# Substitutions in a minibinder against a PUB domain-containing protein

The binder covers a patch of strands and loops, edged by helix, on a PUB domain-containing protein from Fomitopsidaceae. The patch combines prolines, valines and aromatic rings with several charged and polar side chains. The binder is a helical miniprotein of 65 residues. All structures and outcomes described here are computed predictions, not laboratory measurements.

Target sequence: MSQIPPQPDHSEIAAAIERRVQAEREKAQADAALKAQREFEQLRDKRQEFRRLIDPGILRPNARELAIEALITLKTLAENILAHPGEDKYKRFKPTNTKIKKVLVDPKGTLEYAVAMGFRPEVVDFQPYYIFSDRLKGDLEIGLAIIHETLERELAKQERAERIRREAKEAELEAKEKVSLPLPTAATH

Starting binder sequence: MTVDQFFAVRGLQQLIRKFASGEVKDAREYREGLEFILGNYDDPDIRRRLTENAAIAYRRVARLR

Backbone model:
Amino acid sequence: MSQIPPQPDHSEIAAAIERRVQAEREKAQADAALKAQREFEQLRDKRQEFRRLIDPGILRPNARELAIEALITLKTLAENILAHPGEDKYKRFKPTNTKIKKVLVDPKGTLEYAVAMGFRPEVVDFQPYYIFSDRLKGDLEIGLAIIHETLERELAKQERAERIRREAKEAELEAKEKVSLPLPTAATH
Amino acid sequence: MTVDQFFAVRGLQQLIRKFASGEVKDAREYREGLEFILGNYDDPDIRRRLTENAAIAYRRVARLR
């Protein structure tokens, strides 16, 4: 029996199996890492797309107050969709509605932002709509996040500017009081 | 092309398709559909083009139905 060429025993087969299992696990980890890198790059690219649509696309080409009103309106549309996922009434707007036309259609870049967030033009029963597509919920969430960061930044800039203006006016008033401070009139007490 | 022009064309296309399929049965229903479309637009040029193109399309589709 010991003179017969040895066949693999259970220990050698088990070791071969272990090596194969380890190689498969390492490949699965590498594939997961590659997938995660692609997803990170796609998310970064999408965020950059929305930032280009908002700063040069909406804030710069419009009057500041109109741009802010448009961003608040886009924010409200997106928040209502996310808060009410089964309610179709929140997933559409009419481009011919007077406020919508003034705030989302007539200004530069605002309608493009809505389209980037997942709204698409559609006619339903002869009426014009922009309707949100549920499969684009990820784009809606990213676009909403960029609106939030933009509004926070613009609010902080506005508050800083108002403080500086108020402090300058107070300094001017104090300078005037020093120059024009006469003796009190003796007419009262 | 403006947003109103884009939607006007698509509205008319919907009316034509519904007339060709028989969902819009006759001239009266076709005219009612056209009035629904026109109710969205104040621009006289858009309204004129819709009316003219709707009349042309009605004649062509009615012969093929």

In the starting design, Phe7 on binder helix 1 sits among target Pro95, Pro121, Val123, Pro128, Tyr129 and Tyr130, while binder Asp4 pairs with target Lys101. Side chains from helices 1 and 2 meet target Phe126, which lies in a loop between Asp125 and Gln127. Each variant is made from, and compared with, the best design so far, called the reference.

## 1. Thr51→Ile

Thr51→Ile in the binder is expected to raise affinity for the target. Position 51 lies on helix 3, and neither side chain makes a lasting contact with the target, so the contacts do not explain the gain. Ile51 is carried forward.

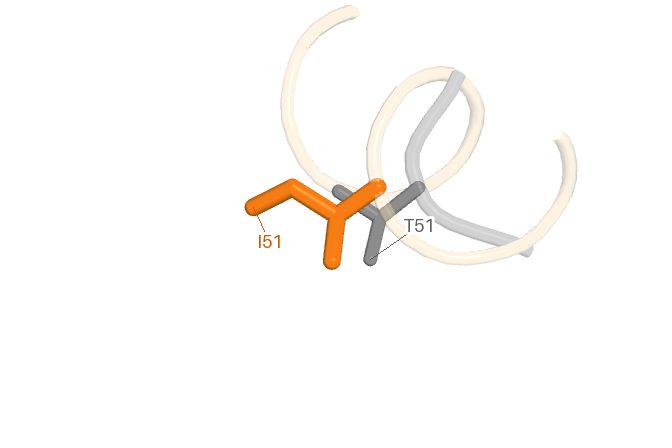
Binder Thr51→Ile, with the old side chain gray and the new one orange; target residues, blue in close-ups, are too distant to be drawn here. Throughout, dashed lines are the polar contacts of just the one model drawn; a bond that most other predictions lack is treated as absent in the text.

## 2. Gln14→Ile + Phe36→Arg

The Gln14→Ile + Phe36→Arg variant is predicted to gain affinity for the target. On helix 1, Gln14 touches target Val123 and Phe126 and hydrogen-bonds to their backbone, whereas Ile14 keeps only a nonpolar contact with Val123. On helix 2, Arg36 preserves the contact with target Phe126 and the backbone hydrogen bond to Gln127, and adds a salt bridge with Asp125.

Nearby, binder Arg10 gains contact with target Val123 and a hydrogen bond to the Pro121 backbone, while binder Lys18 leaves target Phe126. A nonpolar match at position 14 and the new charge pair could each help, but their effects are not separated. Both substitutions are carried forward.

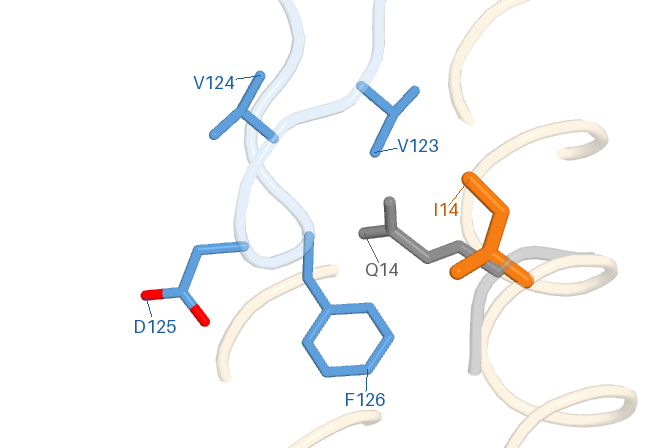
Binder Gln14→Ile beside target Val123, Val124, Asp125 and Phe126.

## 3. Leu15→Val + Tyr41→Phe

Relative to the reference, Leu15→Val + Tyr41→Phe is predicted to strongly disfavor complex formation. In the reference, Leu15 on helix 1 rests against target Phe126, and Tyr41, in a binder loop, against target Thr96. The variant cannot be placed reliably, so its contacts are unknown. The shorter valine may fall short of the ring, though loss of the tyrosine hydroxyl could also contribute. Neither substitution is kept.

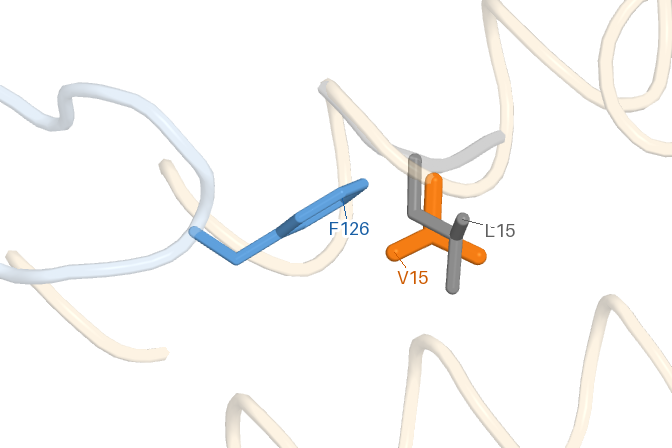
Binder Leu15→Val beside target Phe126.

## 4. Leu15→Ala + Asn40→Asp

If the binder undergoes Leu15→Ala + Asn40→Asp, its complex with the target is expected to form far less readily. Asn40 on helix 2 hydrogen-bonds to target Lys94, Gln127 and the Phe126 backbone, and lies against Pro128. No dependable binding arrangement emerges for the variant. Aspartate lacks the amide's hydrogen-bond donor, and alanine removes most of the leucine surface that meets target Phe126, so either could be responsible. The reference stands.

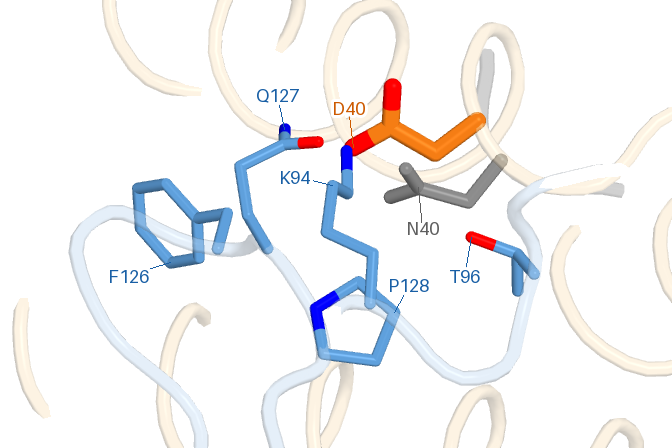
Binder Asn40→Asp, overlaid on the reference pose, with target Lys94, Thr96, Phe126, Gln127 and Pro128.

## 5. Asp4→Glu

Asp4→Glu in the binder is expected to leave affinity for the target about the same. Asp4 on helix 1 forms a salt bridge with target Lys101, whereas the longer Glu4 only grazes Lys101 and Thr96. Binder Arg10 also loses its hydrogen bond to the backbone of target Pro121. Neither interaction appears essential, at least while position 4 stays acidic. The reference keeps Asp4.

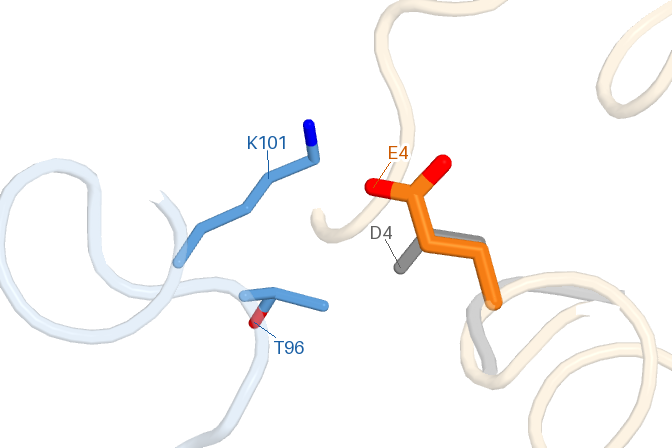
Binder Asp4→Glu beside target Thr96 and Lys101.

## 6. Ile37→Met

The Ile37→Met variant is predicted to roughly keep the affinity of the reference. Both side chains reach from helix 2 to target Phe126, which suggests that a flexible nonpolar chain covers this part of the ring about as well as a branched one. Ile37 stays.

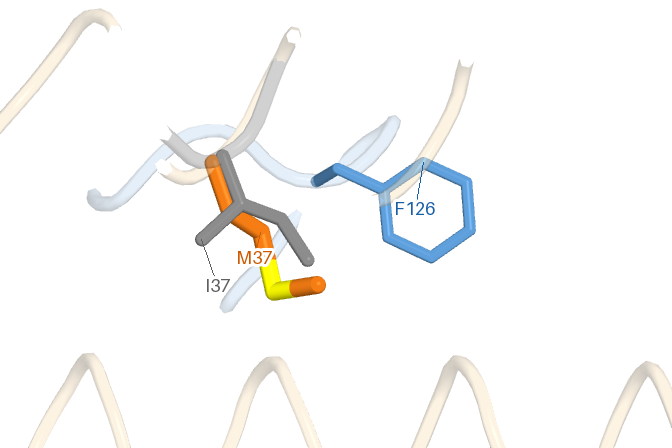
Binder Ile37→Met beside target Phe126.

## 7. Phe7→Val + Tyr41→Ser

Relative to the reference, Phe7→Val + Tyr41→Ser is modelled as strongly disfavoring complex formation. The Phe7 ring occupies the pocket lined by target prolines, tyrosines and Val123, and binder Tyr41 leans on target Thr96. With both rings gone, the binder's position is uncertain. Valine is probably too small to fill the pocket, although serine also offers Thr96 much less surface. Both substitutions are dropped.

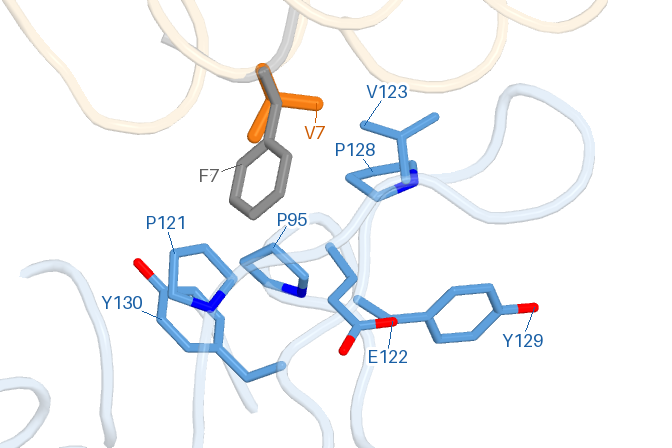
Binder Phe7→Val, overlaid on the reference pose, with target Pro95, Pro121, Val123, Pro128, Tyr129 and Tyr130.

## 8. Phe7→Thr + Leu15→Met

With Phe7→Thr + Leu15→Met in the binder, the complex is expected to form far less readily. The variant yields no trustworthy pose. Threonine would put a small, polar side chain in the largely nonpolar pocket, while methionine may fit target Phe126 less well than leucine. Because both sites change together, the loss cannot be assigned to either. The reference is unchanged.

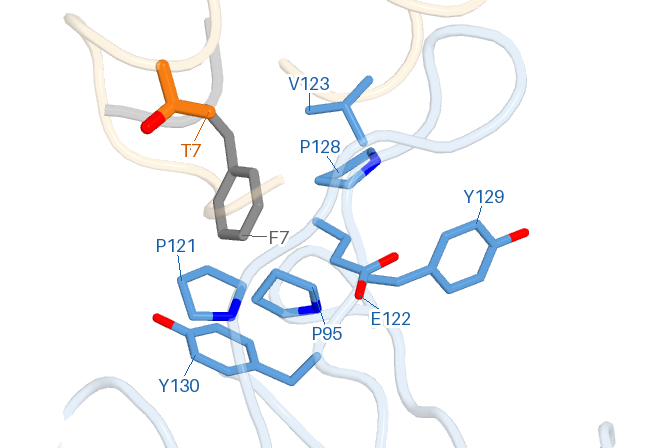
Binder Phe7→Thr, overlaid on the reference pose, with target Pro95, Pro121, Val123, Pro128, Tyr129 and Tyr130.

## 9. Gly33→Ala + Leu38→Lys

Gly33→Ala + Leu38→Lys in the binder is expected to raise affinity for the target. Both positions lie on helix 2. Gly33 hardly reaches target Phe126, whereas the methyl group of Ala33 settles against it. Position 38 has no persistent target contact as either leucine or lysine. Alanine may improve packing or steady the helix, and lysine may better suit a position away from the interface, but neither effect is isolated. Both substitutions enter the reference.

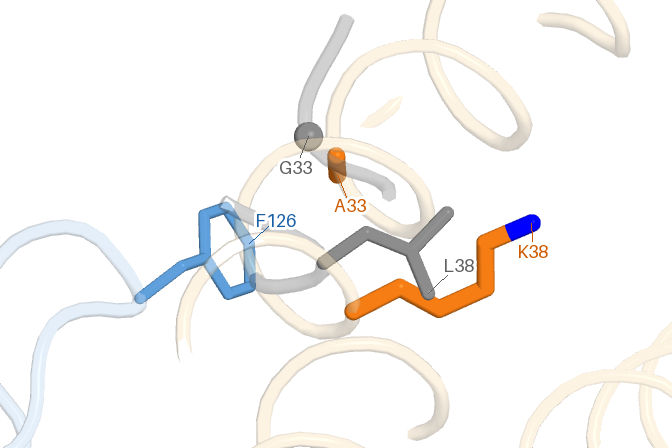
Binder Gly33→Ala + Leu38→Lys, shown with target Phe126.

## 10. Ala33→Val + Arg36→Tyr

The Ala33→Val + Arg36→Tyr variant is predicted to lose much of its affinity for the target. In the reference, both binder residues touch target Phe126, and Arg36 makes a backbone hydrogen bond to Gln127. The variant has no well-defined placement. A branched valine may crowd the ring, or a rigid tyrosine may not fit where the flexible arginine does. Neither is retained.

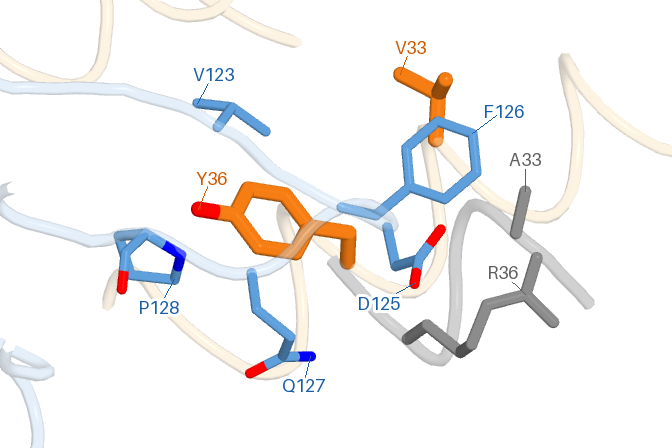
Binder Ala33→Val + Arg36→Tyr with target Val123, Asp125, Phe126, Gln127 and Pro128.

## 11. Asp4→Arg + Leu15→Arg

Relative to the reference, Asp4→Arg + Leu15→Arg is predicted to sharply disfavor complex formation. Asp4 pairs with target Lys101 and Leu15 covers target Phe126, but no reliable contacts can be read for their replacements. Arg4 could repel the lysine, and Arg15 would bring a long, charged side chain into a nonpolar contact. Either might account for the loss, and both are discarded.

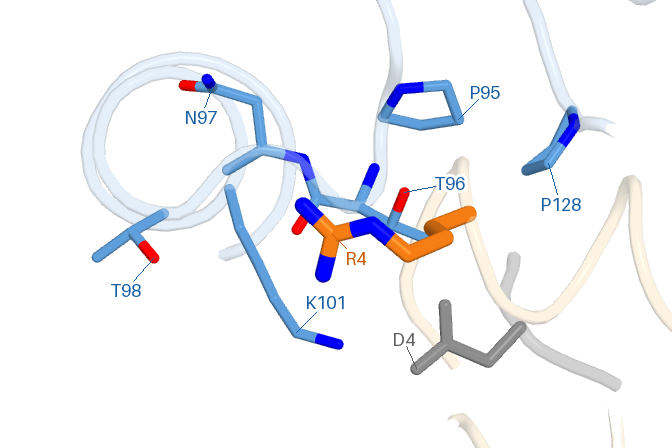
Binder Asp4→Arg, overlaid on the reference pose, with target Pro95, Thr96, Asn97, Thr98, Lys101 and Pro128.

## 12. Leu15→Asn

If the binder undergoes Leu15→Asn, its complex with the target is expected to form far less readily. Replacing this one neighbor of target Phe126 is enough to leave the binder without a credible pose. Asparagine is close to leucine in shape but polar, so the ring probably needs a nonpolar partner here. The losses with valine, alanine, methionine and arginine fit a preference for leucine itself, though each came with a second substitution. Leu15 stays.

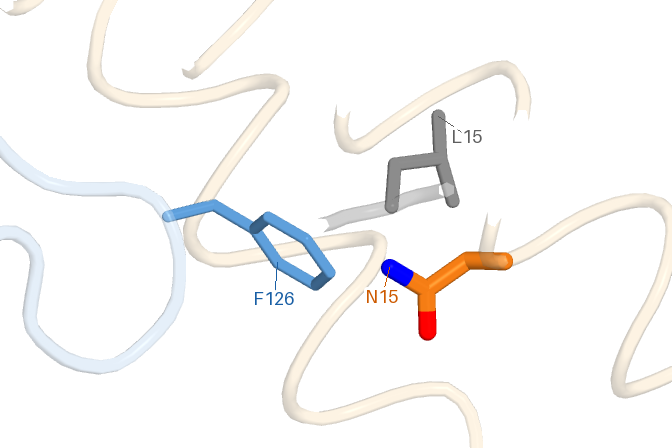
Binder Leu15→Asn, overlaid on the reference pose, beside target Phe126.

## 13. Phe6→Tyr + Ala33→Gln

Phe6→Tyr + Ala33→Gln in the binder is expected to greatly lower affinity for the target. Phe6 on helix 1 lies against target Pro121, which Tyr6 only brushes. Gln33 still meets target Phe126, but the surrounding contacts shift. Binder Ile14 gains contact with that ring, while binder Arg36 leaves it for a salt bridge with target Asp125 and a hydrogen bond to its backbone. Binder Arg10 loses contact with target Val123.

The added polar bonds apparently do not offset the disturbed packing, which could stem from either substitution. The reference stands.

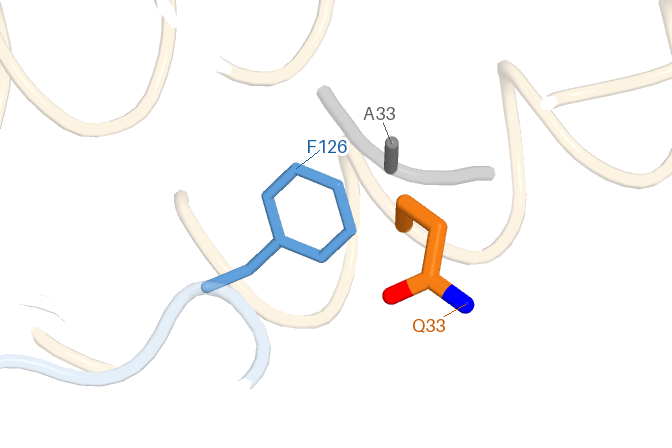
Binder Ala33→Gln beside target Phe126.

## 14. Phe7→Trp + Ile14→Ala

The Phe7→Trp + Ile14→Ala variant is predicted to suffer a large loss of affinity. Both original side chains touch target Val123, Phe7 from within the pocket, and the variant cannot be positioned with confidence. Tryptophan may be too bulky for the pocket, or alanine too short to reach Val123. Neither substitution is kept.

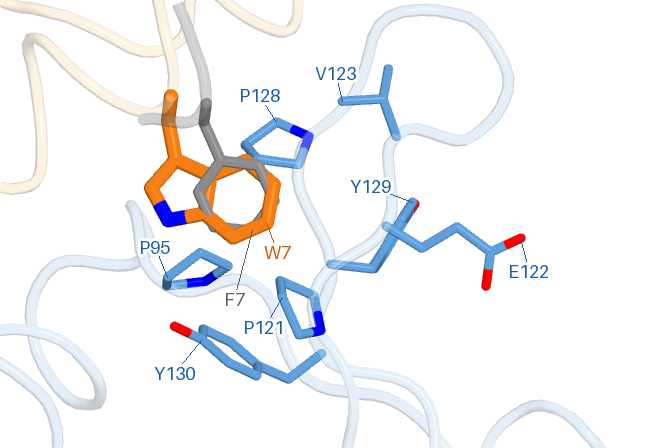
Binder Phe7→Trp with target Pro95, Pro121, Val123, Pro128, Tyr129 and Tyr130.

## 15. Ala33→Gly + Gly39→Ala

Relative to the reference, Ala33→Gly + Gly39→Ala is predicted to leave complex formation essentially unaffected. Gly33 gives up most of the contact with target Phe126, and position 39, also on helix 2, makes no stable target contact in either form. The Ala33 contact may therefore matter little, or Ala39 may compensate by stabilizing the helix. The reference is retained.

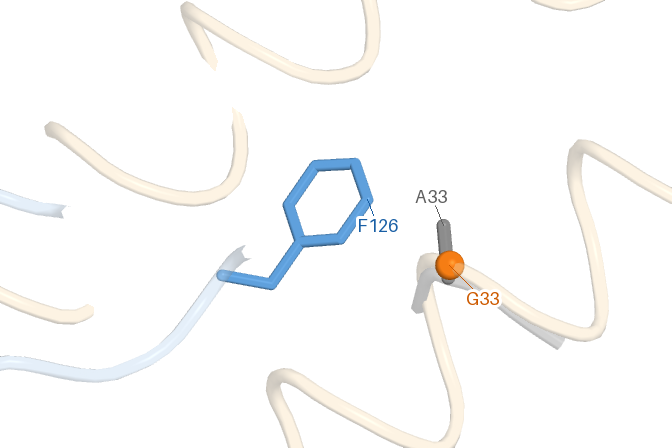
Binder Ala33→Gly beside target Phe126.

## The best design and what the target favors

The best design is variant 9, which carries Gln14→Ile + Gly33→Ala + Phe36→Arg + Leu38→Lys + Thr51→Ile. It is predicted to bind far better than the starting design, and its interface is modelled with confidence.

Final binder sequence: MTVDQFFAVRGLQILIRKFASGEVKDAREYREALERIKGNYDDPDIRRRLIENAAIAYRRVARLR

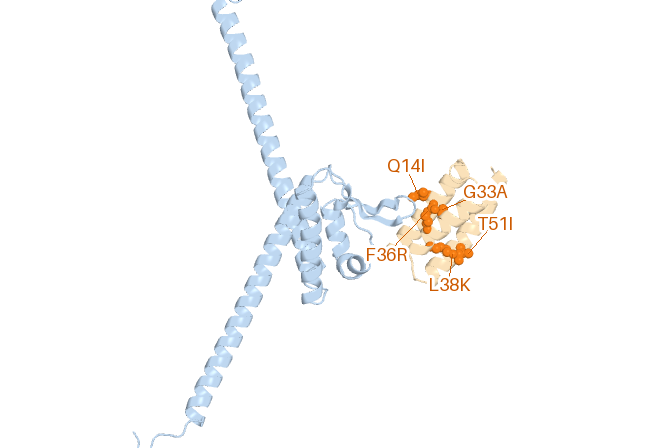
The whole final complex, with the target pale blue, the binder pale orange and the side chains that differ from the start as orange spheres.

The predictions favor a binder that engages two nonpolar sites. At the first, binder Phe7 fills the target's proline- and tyrosine-lined pocket, supported by Val3 on target Val105, Phe6 on target Pro121, and Arg10 and Ile14 on target Val123. At the second, binder Leu15, Ala33, Arg36 and Ile37 surround target Phe126. Leucine at position 15 has the most direct support, while position 37 accepts isoleucine or methionine, and position 33 appears to suit a small residue.

Around these sites, the favored designs keep an acidic residue at position 4 near target Lys101, Asn40 bonded to the backbone of target Phe126, and Tyr41 against target Thr96. Salt bridges seem secondary, since the one between binder Arg36 and target Asp125 is absent from the best design.

The predictions argue against a polar residue at binder position 15. On the weaker evidence of paired substitutions, they also argue against shrinking or enlarging Phe7, going beyond alanine in size at position 33, and placing a positive charge at position 4 or a negative one at position 40.